# Nanobody mutants against a cupin domain-containing protein

The target is a cupin domain-containing protein from Micrococcales.

Target sequence: MLQATTIILEHTSIPPEQVVEGSPTTGLAVLVEGTPEIGVWEHTPGVSTDIEVDELHVVLAGDATLEIEGHETLYLVPGAIVRLTTGMRTTWTVRETLRKLYVA

Starting nanobody, numbered sequentially along the chain: DVQLVESGGGLVQPGGSLRLSCAASGFTFSTYSMGWFRQAPGKEREFIGAISRSGGVTFYAVSEKGRFTISRDNSKNTLYLQMNSLRPEDTAVYYCAASRIAKPSLLYQFPGYWGQGTLVTVSS

Predicted starting complex, target first:
Amino acid sequence: MLQATTIILEHTSIPPEQVVEGSPTTGLAVLVEGTPEIGVWEHTPGVSTDIEVDELHVVLAGDATLEIEGHETLYLVPGAIVRLTTGMRTTWTVRETLRKLYVA
Amino acid sequence: DVQLVESGGGLVQPGGSLRLSCAASGFTFSTYSMGWFRQAPGKEREFIGAISRSGGVTFYAVSEKGRFTISRDNSKNTLYLQMNSLRPEDTAVYYCAASRIAKPSLLYQFPGYWGQGTLVTVSS
């Protein structure tokens, strides 16, 4: 049995071209390899951008704003479920470390 | 067994172009994201960019975005790097890498398999 909310994640720096504000880092543990990939991900406070792939996720902890080009802004708190699709251009504004379980 | 074999390196004049290939075998190519790195003499390995499993998303390091293009052909199990407007500072050994990470921007953090590299020399 694993606890998705407390599993220790190996962190690394976000590539500078994706950082808009602060010095955030991301942590990742891949729980199931393959297609689908299932994992736990987190992002420390700061602002970053990305181009997404197909993914469904549930927010386990944290407080953040997710902006997606061409879509309404999402406010992420624990229990939020989001579907991302390939090519979405996102901006993650993280106020409290955001942790999610994802299927990609 | 897993093999990544880069080819297409060589000597090229400044301003020239090269296309590198990375032939993959020993795994299901289409289930891996793929990336390119390079290492110049006396420098740390530098991330160039990566491409998603399907090829639908590419991610580039800022300094190389306008001159380099990453693509893949899943029917040929091959990854490509098109390099244009080459400069002497592009001289390096170029490596391809494969990762199980779905998102290309995260490949930098968790490269899984590496090729042995191909040398690119940009000199007059």

All structures and binding outcomes described here are computed predictions, not measurements.

## 1. F59Y

In the binder's CDR2, F59 rests against target P15, E17 and Q18. What happens when F59Y adds a hydroxyl to its ring?

Prediction: The mutation is predicted to destabilize the complex, so the starting design remains the parent sequence. The mutant cannot be placed reliably on the target, which leaves the cause uncertain.

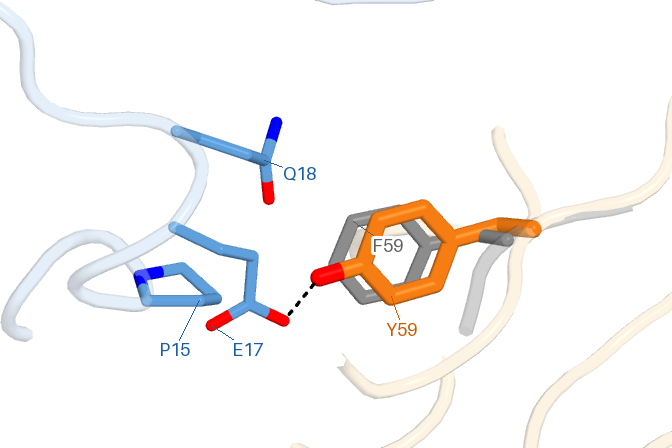
F59Y is shown with the old side chain in gray, the new one in orange, and target P15, E17 and Q18 in blue. Throughout, dashed lines are the polar contacts of just the one model drawn; the text follows the consensus of the predictions, so the two can differ.

## 2. A102I

Binder A102, in CDR3, hydrogen-bonds through its backbone to target E37. How does the bulkier A102I fare?

Prediction: This mutant is predicted to bind more weakly and is set aside. Its modelled position is too uncertain to give contacts, though a branched side chain may be hard to fit where the backbone comes so close to the target.

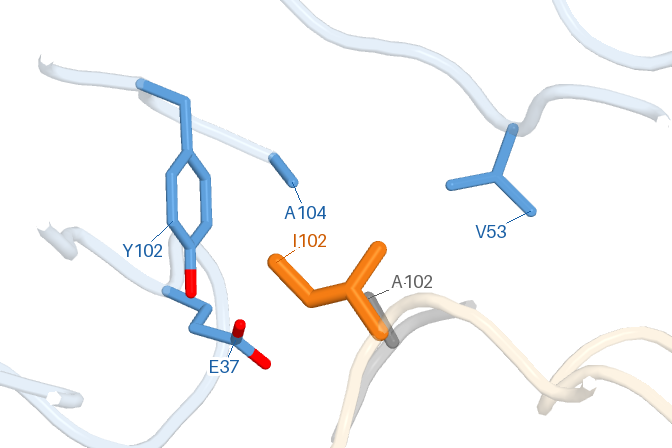
A102I is overlaid on the parent's pose, beside target E37, V53, Y102 and A104.

## 3. G56D

G56 in the binder's CDR2 only grazes target T86. What does an acidic side chain, G56D, do here?

Prediction: It is expected to help, and G56D enters the parent sequence. D56 still only grazes T86. Elsewhere, binder Q109 gains hydrogen bonds to the backbone of target T12 and S13, while binder F59 loses contact with target P15 and E17. The benefit may come from a shift in how the binder sits.

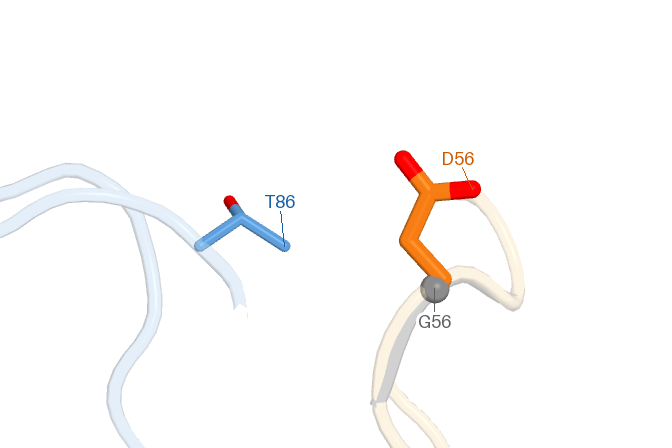
G56D is shown next to target T86.

## 4. S105T

Binder S105, in CDR3, forms a hydrogen bond with target D50. What follows when S105T keeps the hydroxyl and adds a methyl group?

Prediction: The mutant is predicted to bind more tightly and becomes the parent sequence. T105 bonds to D50 just as serine does, so the contacts do not explain the gain.

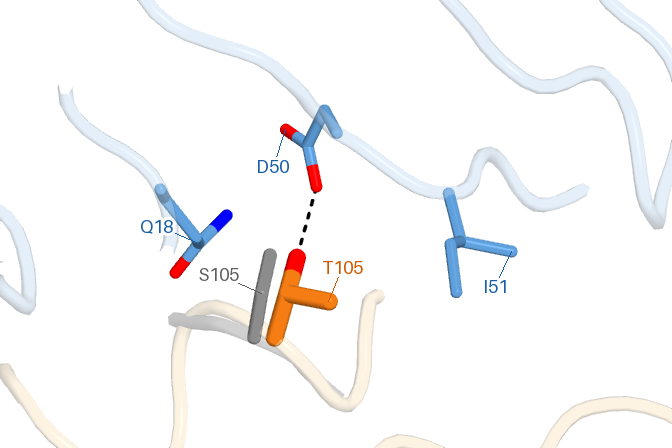
S105T appears with target Q18, D50 and I51.

## 5. A102P

The backbone of binder A102 bonds to target E37. What is the effect of closing this residue into a ring with A102P?

Prediction: Proline is expected to hurt, and alanine stays. P102 lies against target E37 and A104, but the backbone hydrogen bond disappears, as does the salt bridge from binder R53 to E37. Proline has no amide hydrogen to donate, which probably contributes to the loss.

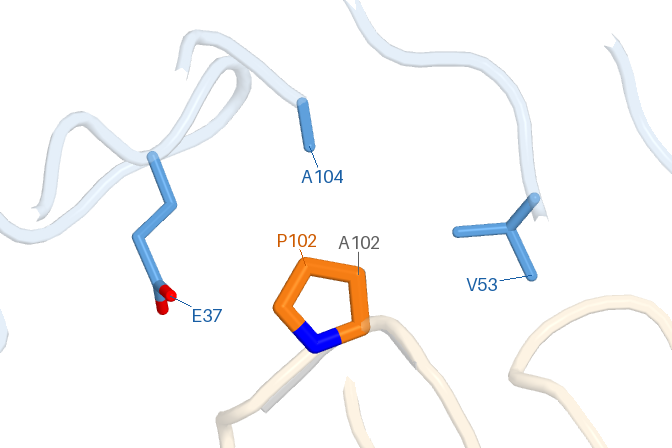
A102P is drawn among target E37, V53 and A104.

## 6. L106E

In CDR3, binder L106 makes a nonpolar contact with target L28. How does the complex respond to a negative charge, L106E?

Prediction: The mutation is predicted to destabilize the complex severely and is dropped. No dependable bound arrangement emerges. A plausible cause is the cost of stripping water from a carboxylate beside a leucine, which offers no polar partner in return.

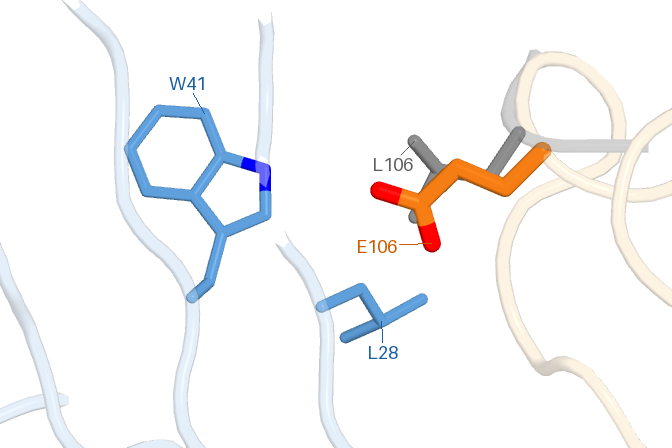
L106E is shown near target L28 and W41.

## 7. I101Y

Binder I101, also in CDR3, leans on target L28 as well. What if I101Y puts an aromatic ring there?

Prediction: This mutant is predicted to bind far more weakly, so the parent sequence keeps I101. Tyrosine touches L28 and also reaches target V30, so the contacts alone do not account for the result. The patch may suit a compact aliphatic group better than a long ring with a polar tip.

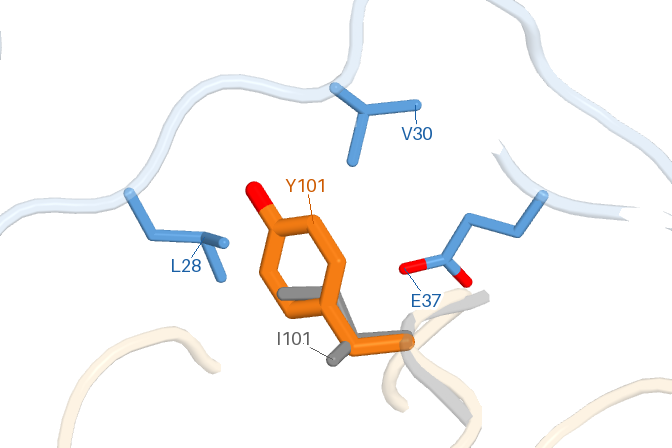
I101Y appears alongside target L28, V30 and E37.

## 8. S99A

S99 in the binder's CDR3 has no lasting contact with the target. What comes of removing its hydroxyl with S99A?

Prediction: S99A is predicted to stabilize the complex and is carried forward. Alanine makes no steady contact either, but binder L106 now meets target W41. The effect is presumably indirect, perhaps through the shape of CDR3.

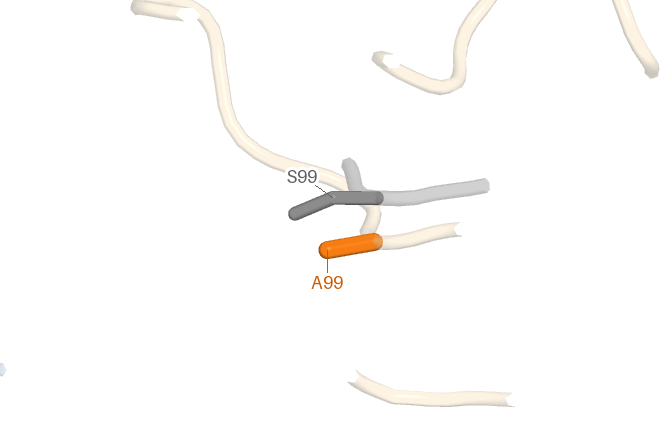
S99A is shown with no target residue near enough to draw.

## 9. R53K

Binder R53, in CDR2, forms a salt bridge with target E37. How does a different positive side chain, R53K, compare?

Prediction: Binding is expected to stay about the same, and the parent sequence retains R53. Lysine gives up the salt bridge and only brushes target G34 and T35, which suggests that this charge pair contributes little.

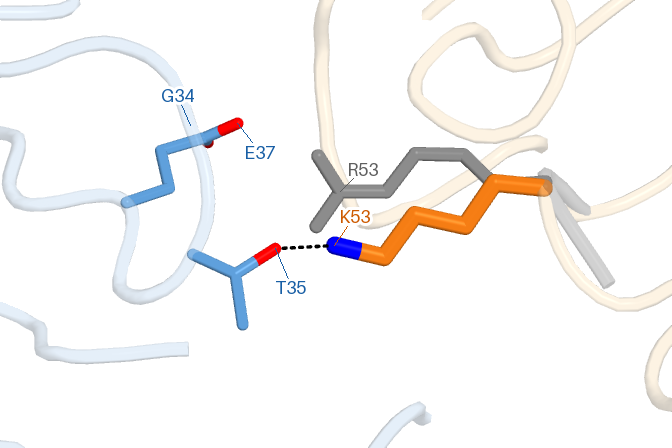
R53K is drawn with target G34, T35 and E37.

## 10. Q109I

In CDR3, binder Q109 hydrogen-bonds to the target backbone at T12 and S13 and to the side chains of T12 and T26, while lying along the loop from T12 to P15. What does the nonpolar Q109I do?

Prediction: It is expected to hurt badly and is not kept. Isoleucine makes only glancing contact with T12 and T26, and binder F110 loses target G27. The likely reason is that a hydrocarbon cannot replace the hydrogen bonds of the glutamine amide.

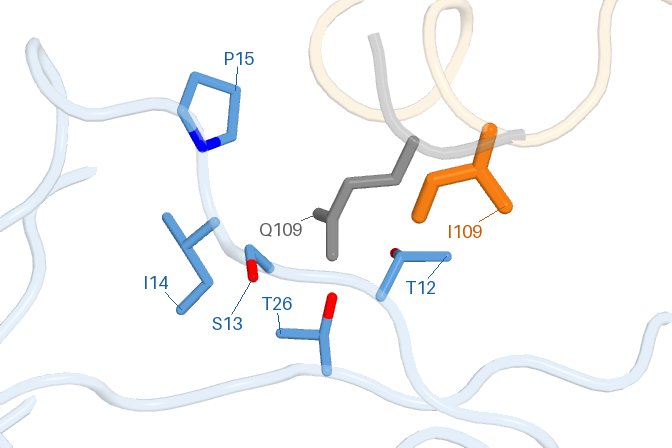
Q109I is shown with target T12, S13, I14, P15 and T26.

## 11. Y108F

Binder Y108, in CDR3, sits against target I14 and P15. What happens when Y108F removes its hydroxyl?

Prediction: The predicted stability of the complex hardly changes, and the parent sequence stays as it is. F108 keeps the contact with P15 but not with I14, while binder K103 gains packing against target E52. The hydroxyl appears dispensable.

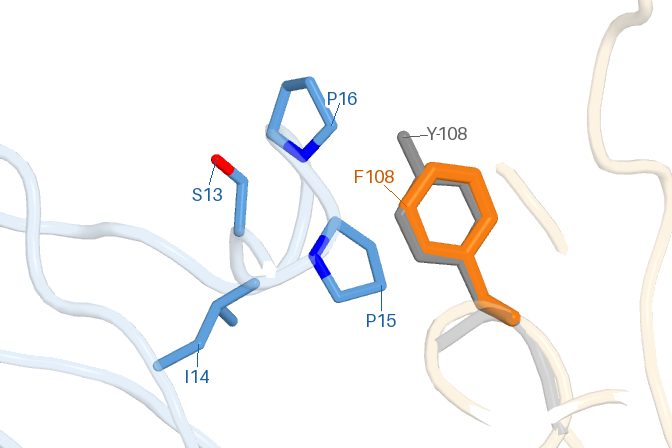
Y108F appears beside target S13, I14, P15 and P16.

## 12. Y108Q

With its ring against target I14 and P15, binder Y108 is bulky and fairly rigid. How does a flexible amide, Y108Q, fare?

Prediction: The mutant is predicted to bind more tightly and takes over as the parent sequence. Q108 still touches P15 and adds a hydrogen bond to target E17, which may explain the gain. Binder F59 and F110 pick up target I51 and T26, respectively, while binder framework residue V62 loses contact with E17.

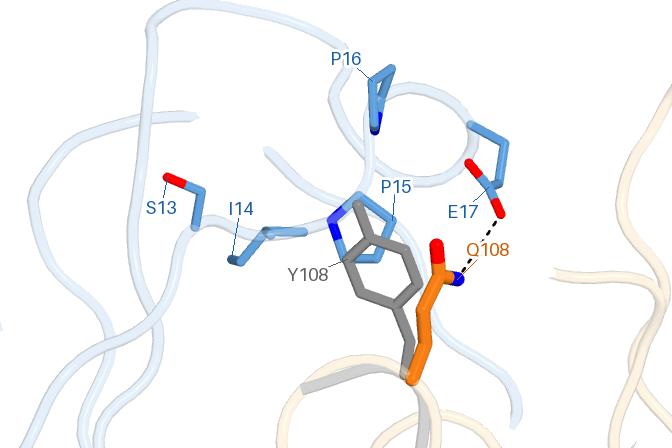
Y108Q appears beside target S13, I14, P15, P16 and E17.

## 13. T105S

Binder T105 hydrogen-bonds to target D50. What does returning to serine, T105S, do in the present parent sequence?

Prediction: It is expected to make little difference, and T105 stays. Serine preserves the bond to D50, and binder V57 gains contacts with target V53 and T86. Threonine's advantage in mutant 4 does not recur, so it may depend on the surrounding sequence.

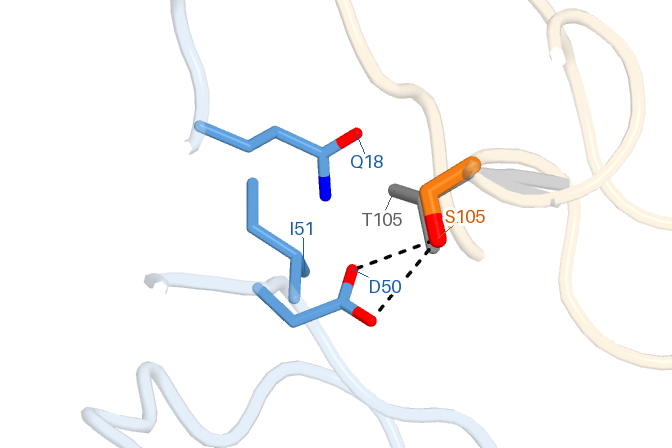
T105S is drawn with target Q18, D50 and I51.

## 14. Q109T

Binder Q109 bonds to target T12, S13 and T26 and rests on I14 and P15. What is the effect of a shorter polar residue, Q109T?

Prediction: Q109T is predicted to destabilize the complex greatly, so glutamine remains. Threonine touches T12 and P15 but makes none of the hydrogen bonds, and the contacts of binder V57 and F110 shift. Taken with Q109I, this suggests that the site needs both the reach and the amide of glutamine.

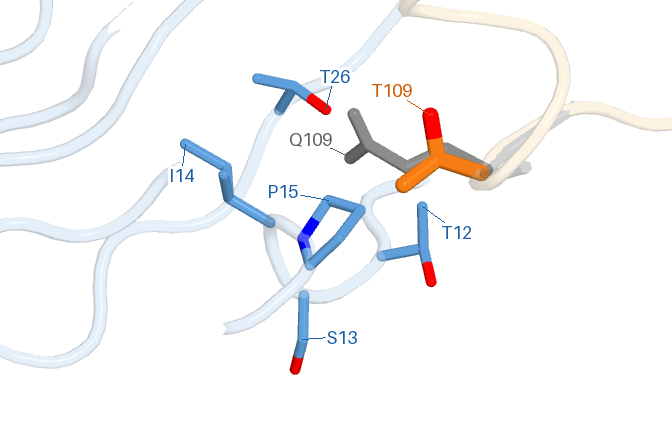
Q109T is shown with target T12, S13, I14, P15 and T26.

## 15. T105G

Target D50 accepts a hydrogen bond from binder T105. What if T105G removes the side chain?

Prediction: The mutant is predicted to bind much more weakly and is discarded. Glycine loses the bond to D50 and only skims target Q18, and binder Q108 loses its bond to target E17. Since serine and threonine both serve here, their shared hydroxyl probably matters, although glycine may also loosen the loop.

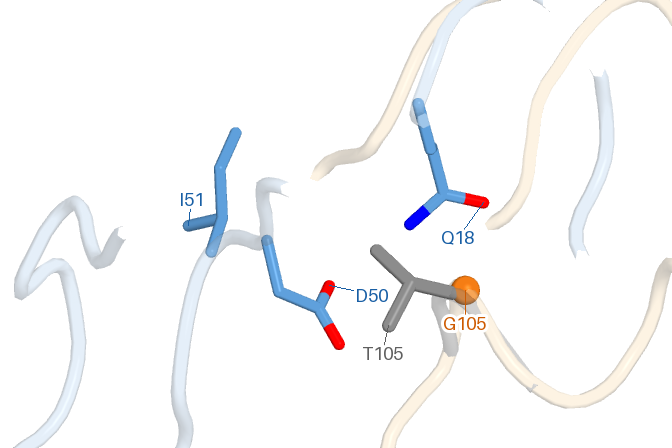
T105G is drawn near target Q18, D50 and I51.

## 16. L106V

Binder L106 presses against target L28. How does the smaller but still nonpolar L106V compare?

Prediction: Valine is expected to hurt a great deal, and the parent sequence keeps leucine. V106 scarcely reaches L28, and binder F110 loses target T26, though binder V57 gains target T86. Valine seems too short to fill the space.

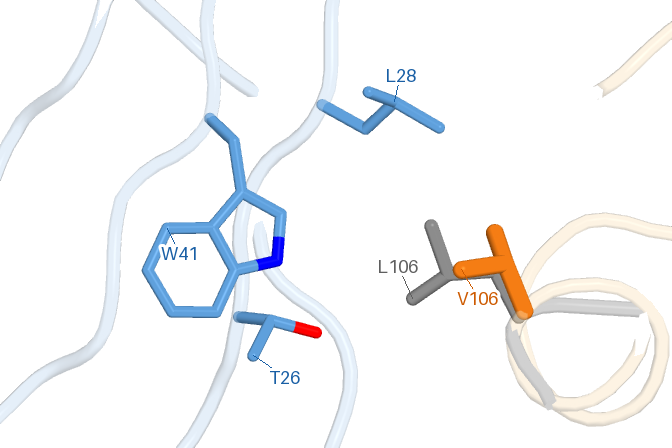
L106V appears with target T26, L28 and W41.

## 17. L106I

L106I keeps the size of binder L106, which contacts target L28, but moves its branch nearer the backbone. What follows?

Prediction: This mutation is predicted to destabilize the complex sharply and is not adopted. Like valine, isoleucine makes only faint contact with L28. The fit apparently depends on leucine's shape as well as its nonpolar character.

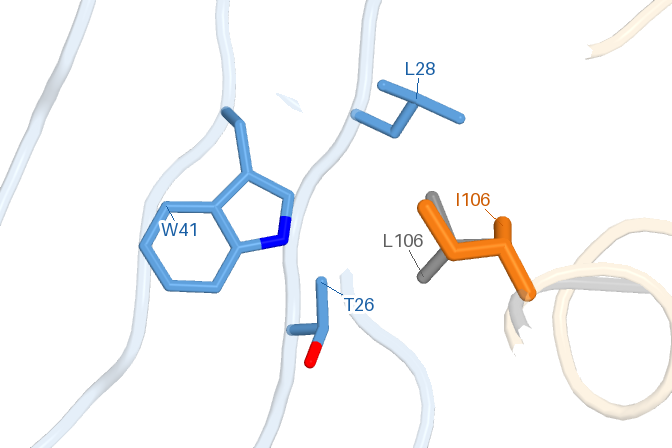
L106I is shown beside target T26, L28 and W41.

## What does this target want from a binder?

The best design overall is mutant 12, which carries G56D, S99A, S105T and Y108Q. It is predicted to bind far more tightly than the starting nanobody, and its interface is modelled with confidence.

Final sequence: DVQLVESGGGLVQPGGSLRLSCAASGFTFSTYSMGWFRQAPGKEREFIGAISRSGDVTFYAVSEKGRFTISRDNSKNTLYLQMNSLRPEDTAVYYCAAARIAKPTLLQQFPGYWGQGTLVTVSS

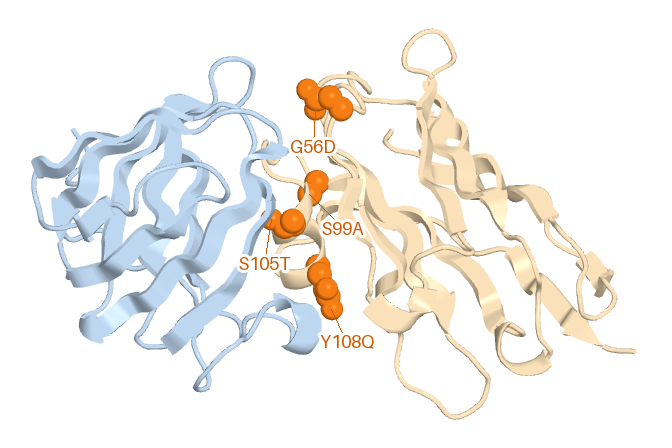
The whole final complex is shown with the target in pale blue, the binder in pale orange, and side chains that differ from the start as orange spheres.

The predictions favor an interface carried mainly by CDR3. They call for glutamine at binder position 109 to bond with target T12, S13 and T26, and for a small hydroxyl-bearing residue at 105 to bond with target D50. Against target L28 they favor leucine at 106 and isoleucine at 101, with binder F110 alongside. Alanine suits position 102, whose backbone bonds to target E37, and glutamine at 108 reaches target E17.

In CDR2, binder F59 lies against target Q18 and I51, and D56 against target T86. Both D56 and, in CDR3, A99 are favored, possibly for indirect reasons. Binder R100 forms a salt bridge with target E33, and binder K103 with target D50 and E52, but no mutant tests their importance.

The predictions argue against shortening binder Q109, removing the side chain at 105, placing an acidic or beta-branched residue at 106, or using isoleucine or proline at 102 or tyrosine at 59 or 101. Even a close chemical relative can be a poor substitute where the fit depends on reach and shape.